Nanobody replacements against an Xre/MbcA/ParS antitoxin domain

The nanobody covers a surface made of the target's last helix, the short tail after it and a neighbouring loop. The helix mixes acidic and hydrophobic side chains, while the loop presents proline, valine and glycine. The target is an antitoxin Xre/MbcA/ParS toxin-binding domain-containing protein from Hyphomicrobiales, possibly just one domain of it.

Target sequence: MSIRLSNSLTDAPARGISTIIDIIGSHRIAWLWLRQVNPVLGGRKPIDCLKQERLDEVIDVARAYFEAH

Starting nanobody (VHH): EVQLVESGGGLVQTGDSLRLSCAASGSDSVFRLMAWFRQAPGKQRELVARVLSSGSIYYADFAKVRFTISRDTAKQTVYLQMSSLRPEDTAVYYCAVLLGFILYWGQGTQVTVSS

The two are predicted to dock like this:
Amino acid sequence: MSIRLSNSLTDAPARGISTIIDIIGSHRIAWLWLRQVNPVLGGRKPIDCLKQERLDEVIDVARAYFEAH
Amino acid sequence: EVQLVESGGGLVQTGDSLRLSCAASGSDSVFRLMAWFRQAPGKQRELVARVLSSGSIYYADFAKVRFTISRDTAKQTVYLQMSSLRPEDTAVYYCAVLLGFILYWGQGTQVTVSS
Repeated sequence: MSIRLSNSLTDAPARGISTIIDIIGSHRIAWLWLRQVNPVLGGRKPIDCLKQERLDEVIDVARAYFEAH
Repeated sequence: EVQLVESGGGLVQTGDSLRLSCAASGSDSVFRLMAWFRQAPGKQRELVARVLSSGSIYYADFAKVRFTISRDTAKQTVYLQMSSLRPEDTAVYYCAVLLGFILYWGQGTQVTVSS
């Protein structure tokens, strides 16, 4: 049994992180972005917003930053 | 060169409404995020609302009931409709747009609400 088991909030952030890595195209850049305070998220870190069930919001903001124009 | 022109600020009384406008120009790129921030005297600049090109909208708690953000994509213009204004809404209001990884800021427009 994996030691990661058993919390739906834990599962939801993991799916969110995977989606953001796909959007950004770089695991390293995604984690840097996830951990920096962002003014357009009300001064919160994207990773903290994911923990608070704001998954769709964080994904939309990541797309605004990183999808090609 | 991205240029932002805010307008619509002024002196109003408690209970009045005011509509701010911000026209973005100087780029052929579509802005995927447009936002309003405000800065009251002695306070840090704070997010009021943002709107994404997807149509997704976020409001700060103080803005949820009394303020409405909208955008006109054809004009690359973002608006803030403020209703039931209070003296604590007195601030410089800044328009912001995201292009690439950079948030570009307008010069600000003063909103003053007298009692």

All structures here are predictions, and each change in binding is a computer model's judgement of them, with nothing measured. Numbering is sequential along each chain rather than by an antibody scheme. Each mutant is built on and compared with the parent sequence, meaning the best design so far. Replaced residues always belong to the nanobody, and the residues they touch to the target.

Mutant 1. R32->K. In CDR1, R32 hydrogen bonds to the backbone of R63, E67 and A68, packs against A64 and E67, and forms a salt bridge with E67. Predicted binding is essentially unchanged. Lysine loses the salt bridge but keeps the A64 contact and a bond to the E67 backbone, so a long, positive hydrogen bond donor seems sufficient.

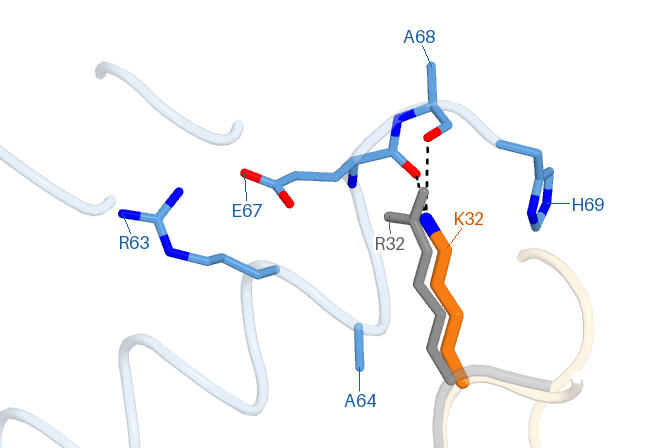
R32->K near target R63, A64, E67 and A68, with the old side chain gray, the new one orange and target residues blue. The close-ups each come from a single predicted structure, whose polar contacts are dashed; a bond that most other predictions lack is treated as absent in the text.

Mutant 2. R32->A/L98->D. R32 holds the end of the helix, and L98 in CDR3 rests on A64 and Y65. The pair is predicted to impair binding severely, and no reliable complex emerges. Alanine's side chain cannot hydrogen bond, and aspartate brings charge to a hydrophobic patch. Either could be responsible.

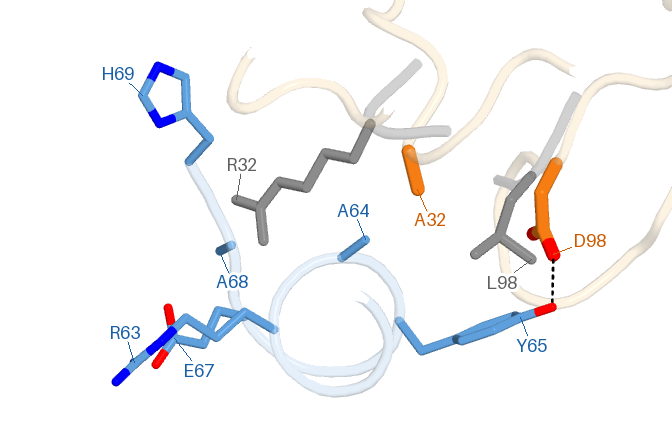
R32->A/L98->D with target R63, A64, Y65 and E67.

Mutant 3. R50->S. This CDR2 arginine packs against V40 and E57, bonds to the V40 backbone and pairs with the charge of E57. The replacement is predicted to impair binding greatly, leaving the placement uncertain. Serine probably gives up this link between loop and helix with nothing in this parent to compensate.

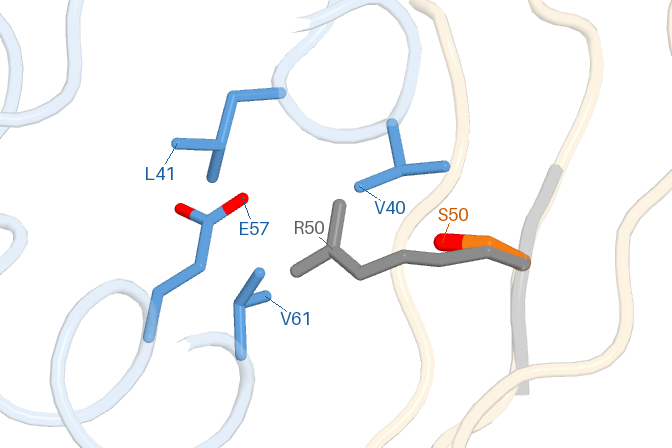
R50->S laid onto the parent's pose, beside target V40 and E57.

Mutant 4. R32->F. The arginine's bonds to the target backbone and to E67 are again in play. Phenylalanine is predicted to impair binding, and the model finds no dependable pose. A ring offers no donor for backbone carbonyls, which may explain why it fares worse than lysine.

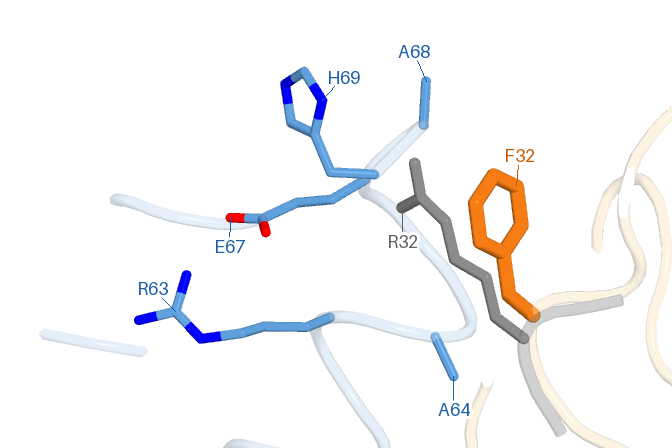
R32->F beside target R63, A64, E67 and A68.

Mutant 5. Y58->R/G100->V. Y58 in CDR2 only grazes R54 and E57, as G100 in CDR3 does Y65 and H69. Predicted binding stays level. R58 gains a salt bridge to E57 but sits near the positive R54, and V100 finds no stable partner. The nanobody's L103 picks up P39, while its L47 and R50 lose their hold on V40. The gains and losses may cancel.

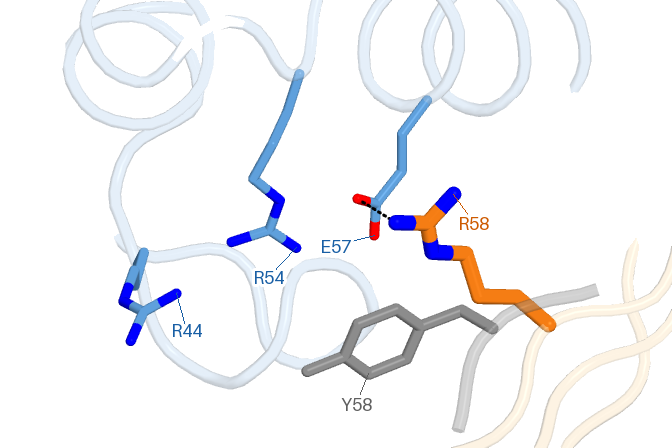
Y58->R with target R44, R54 and E57.

Mutant 6. L52->Y/G100->V. L52 in CDR2 leans on D60, and G100 lies at the edge of the interface. Together the replacements are predicted to impair binding sharply, with no trustworthy pose. V100 is tolerated in mutant 5, so suspicion falls on the tyrosine, though it is not tested alone.

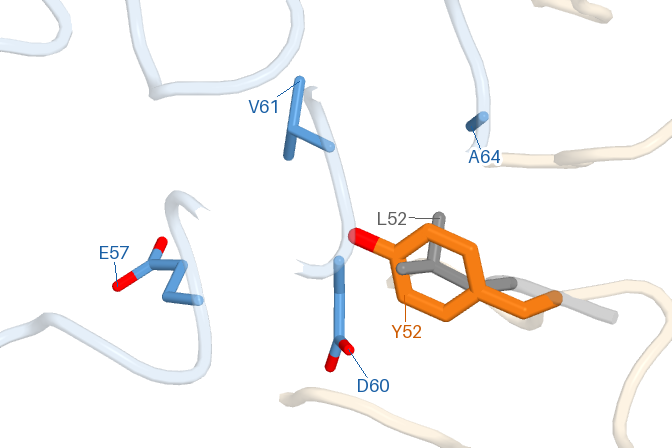
L52->Y near target D60, V61 and A64.

Mutant 7. G100->I. The glycine has only faint contact with Y65 and H69. The model predicts no real difference in binding. Isoleucine makes no lasting contact, the nanobody's L103 gains P39, and its R50 stops packing against V40. Branched hydrophobic bulk here apparently finds nothing to grip.

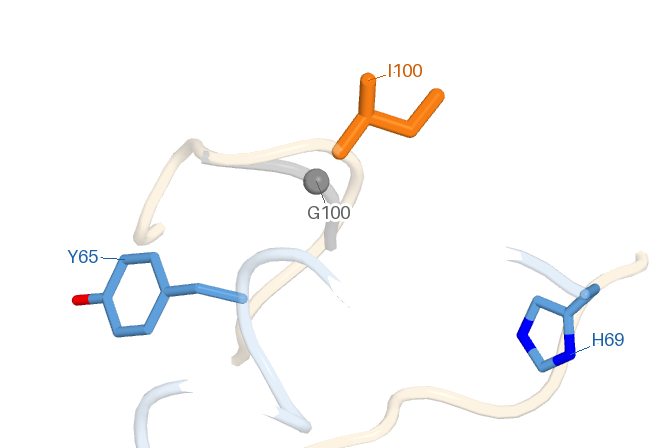
G100->I near target Y65 and H69.

Mutant 8. R50->G/L99->V. R50 spans V40 and E57, whereas L99 in CDR3 just brushes H69. This mutant is predicted to impair binding heavily and cannot be placed with confidence. Given the serine result, glycine at 50 is the likelier cause, perhaps leaving a gap and a looser backbone.

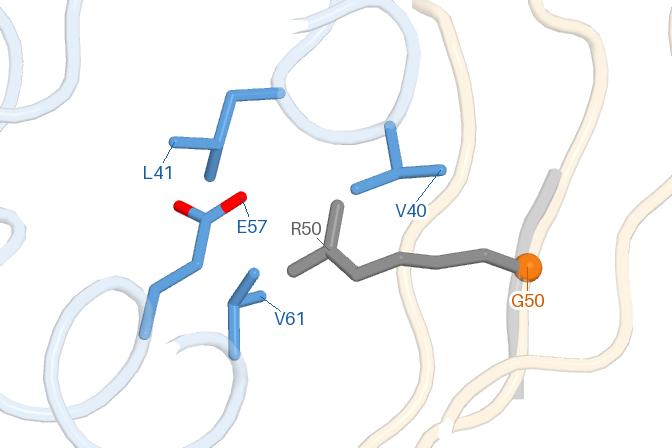
R50->G laid onto the parent's pose, with target V40 and E57.

Mutant 9. L98->F/L99->K. L98 lies against A64 and Y65, and L99 hardly reaches H69. The combination is predicted to impair binding greatly, and the pose becomes unreliable. Phenylalanine may crowd the helix, but an effect of the lysine cannot be excluded.

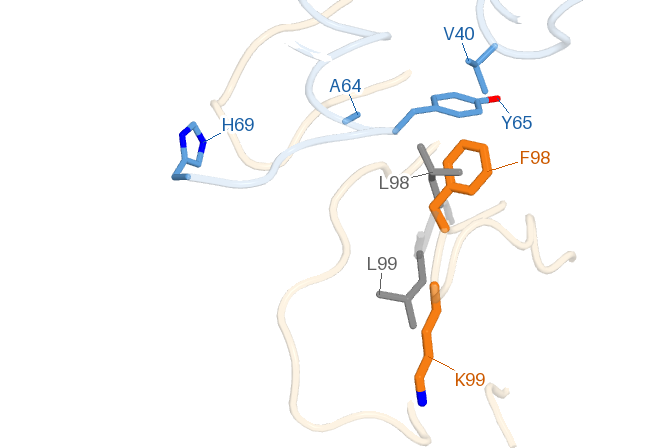
L98->F/L99->K beside target A64, Y65 and H69.

Mutant 10. L33->I. This CDR1 leucine sits on V40. Binding is predicted to remain about the same. Isoleucine touches A64 and Y65 as well as V40, and the nanobody's L103 reaches P39. Both aliphatic shapes seem to fit, and the extra contacts bring no clear gain.

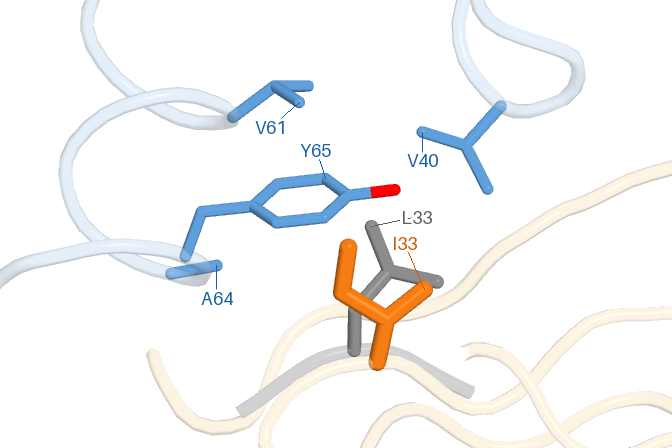
L33->I among target V40, A64 and Y65.

Mutant 11. S56->R/L98->M. S56 in CDR2 hydrogen bonds to D60, and L98 covers A64 and Y65. The two are predicted to impair binding, with no convincing complex. Arginine may be too long for serine's place, or methionine may fit less snugly than leucine; the pair cannot tell us which.

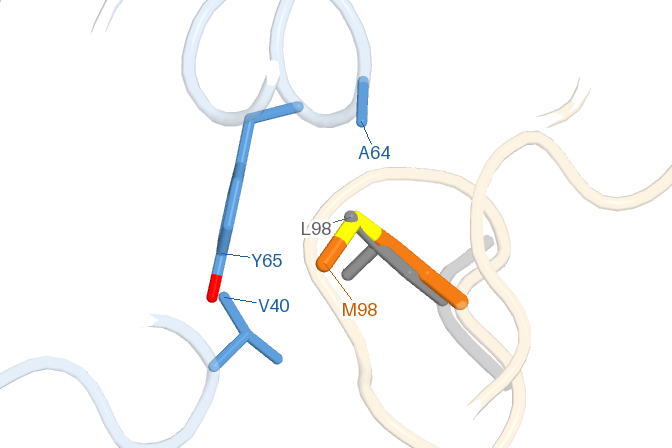
L98->M with target V40, A64 and Y65.

Mutant 12. L52->F. The leucine packs only against D60. Phenylalanine is predicted to improve binding, and this becomes the parent sequence. The ring extends across D60, V61 and A64, and the nanobody's Y58 now hydrogen bonds to D60 and the backbone of D56 and E57. Covering the helix's small hydrophobic residues probably seats CDR2 better.

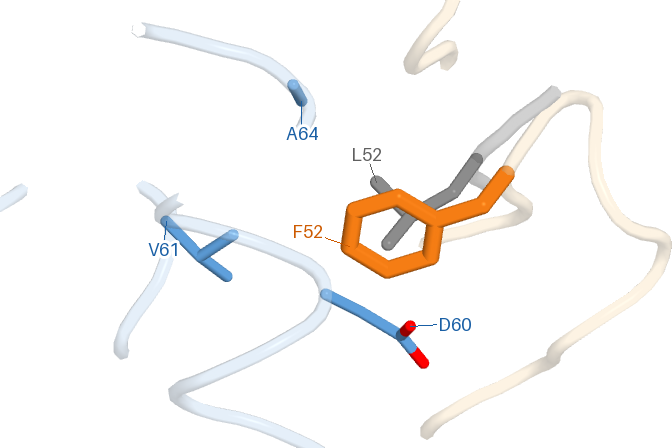
L52->F against target D60, V61 and A64.

Mutant 13. R32->K/G100->P. In this parent R32 also packs against and bonds to H69, while G100 skims Y65. The pair is predicted to impair binding severely. K32 retains only its A64 packing, and P100 makes only glancing contacts. The nanobody's F101 gains a backbone bond to Y65, but its S56 loses the bond to D60 and its Y58 the bond to D56. Lysine's missing hydrogen bonds may matter, since it keeps one in mutant 1.

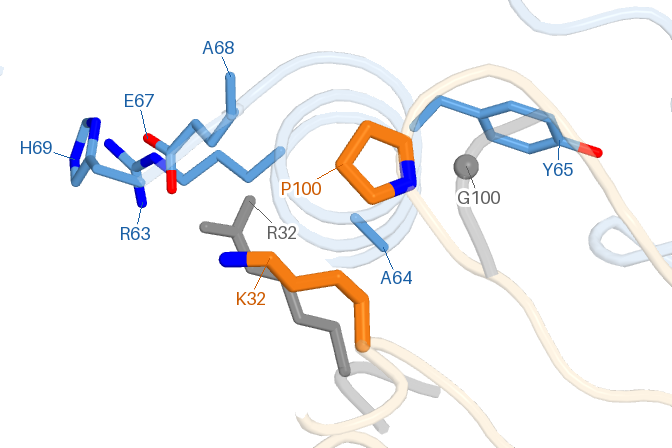
R32->K/G100->P near target A64, Y65, E67 and A68.

Mutant 14. F52->Y/L98->Y. F52 covers D60, V61 and A64, and L98 covers A64 and Y65. The tyrosines are predicted to impair binding badly, and no pose is credible. As mutant 6 also suggests, a hydroxyl at 52 may be hard to bury, although extra bulk at 98 could equally be at fault.

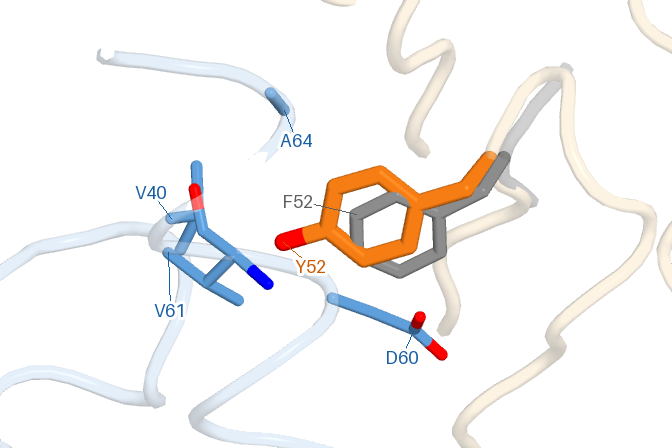
F52->Y laid onto the parent's pose, near target D60, V61 and A64.

Mutant 15. S56->K. The serine hydrogen bonds to D60. The predicted effect on binding is negligible. Lysine only brushes the target's D56 and D60, so the serine's bond appears dispensable, or loose charge attraction makes up for it.

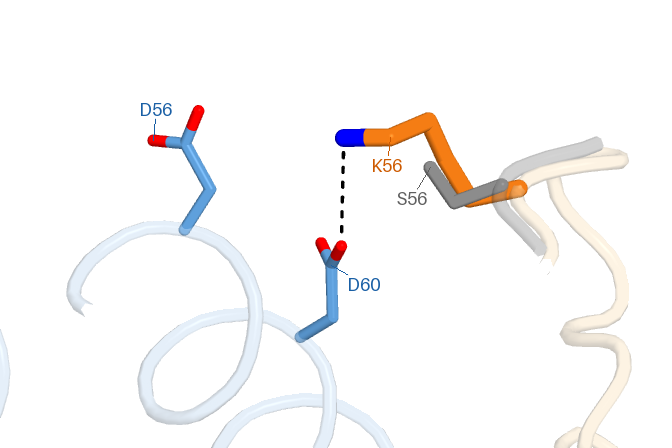
S56->K beside target D56 and D60.

Mutant 16. R32->M/Y58->R. R32 bonds to the helix end and tail, and Y58 now packs against and bonds to E57 and D60, with a further bond to D56. This mutant is predicted to impair binding strongly and has no dependable pose. Methionine lacks a donor, and R58, tolerated earlier, now displaces a well-engaged tyrosine, so both may contribute.

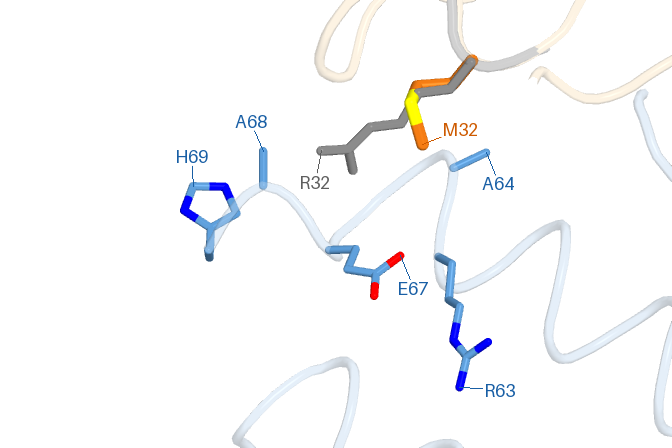
R32->M with target R63, A64, E67 and H69.

Mutant 17. R32->K/F101->P. R32 grips the helix end and tail, and F101 in CDR3 packs against Y65 and F66. Predicted binding holds steady. K32 keeps A64 and bonds to the backbone of E67 and A68, while P101 scarcely meets Y65. The ring at 101 looks expendable, and lysine is again tolerated where it keeps backbone bonds.

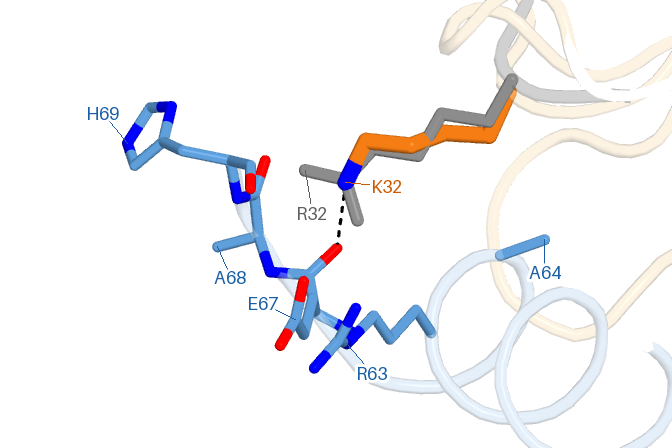
R32->K near target A64, E67 and A68.

Mutant 18. R50->P/G100->P. R50 still links V40 and E57 but also lies near the like-charged R54, and G100 grazes Y65. The prolines are predicted to improve binding, and both pass into the parent sequence. P50 only brushes V40, P100 does likewise with Y65, and the nanobody's Y58 loses its bond to the E57 backbone. The contacts do not explain the gain. Unlike serine or glycine, proline may stiffen the backbone, and with F52 present, relief from R54 may outweigh the lost salt bridge. Neither proline is tested alone.

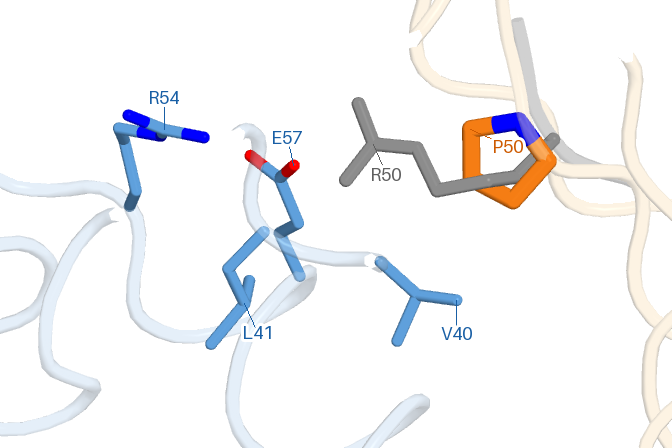
R50->P with target V40, R54 and E57.

Mutant 19. L33->I/F101->P. L33 now touches V40 and A64, and F101 lies on Y65 and F66. The pair is predicted to improve binding and is carried forward. I33 keeps the same partners and P101 hardly touches Y65, but the nanobody's P100 now packs against Y65 and its R32 bonds to the A64 backbone. Adjacent prolines may settle CDR3 onto the helix. Each replacement appears earlier in a neutral mutant, so context probably matters.

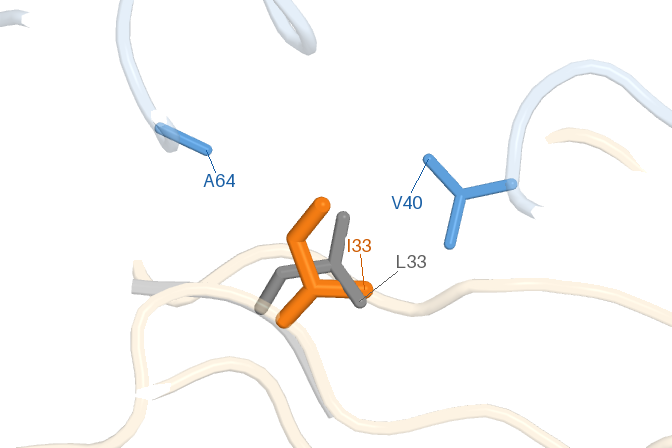
L33->I beside target V40 and A64.

Mutant 19 is the best design overall, carrying L33->I/R50->P/L52->F/G100->P/F101->P. It is predicted to improve binding greatly over the start, and its interface is modelled with confidence.

Final nanobody: EVQLVESGGGLVQTGDSLRLSCAASGSDSVFRIMAWFRQAPGKQRELVAPVFSSGSIYYADFAKVRFTISRDTAKQTVYLQMSSLRPEDTAVYYCAVLLPPILYWGQGTQVTVSS

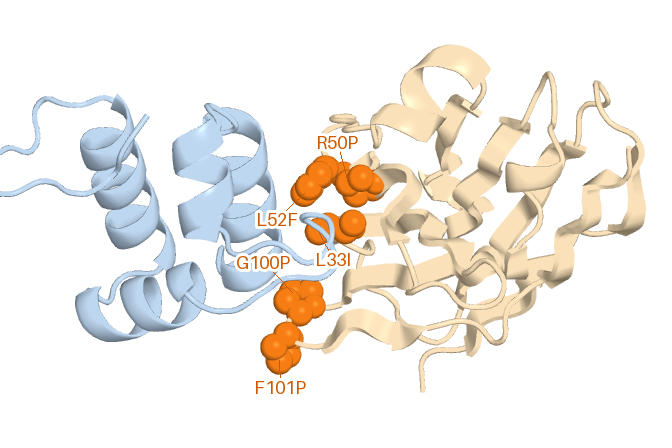
The final complex, with the target pale blue, the nanobody pale orange and side chains that differ from the start as orange spheres.

For this target, the predictions favor hydrophobic cover over the loop and helix, with hydrogen bonds at the edges. The nanobody's F37, L47 and L103 cover the target's loop around P39, V40 and G42, while an aliphatic residue at 33 spans V40 and A64. Phenylalanine at 52 covers D60, V61 and A64, supported by Y58 bonding to D60. Leucine at 98 packs against A64 and Y65. Position 32 needs a long, positive donor for the backbone at the helix end, with arginine more dependable than lysine. Prolines at 50, 100 and 101 are favored in the combinations tried.

The predictions argue against nonpolar residues at 32, serine or glycine at 50, and tyrosine at 52. Every mutant that replaces L98 also fares worse, although each carries a second replacement. Positive charges added at 56 or 58 bring no predicted gain, despite the acidic helix nearby.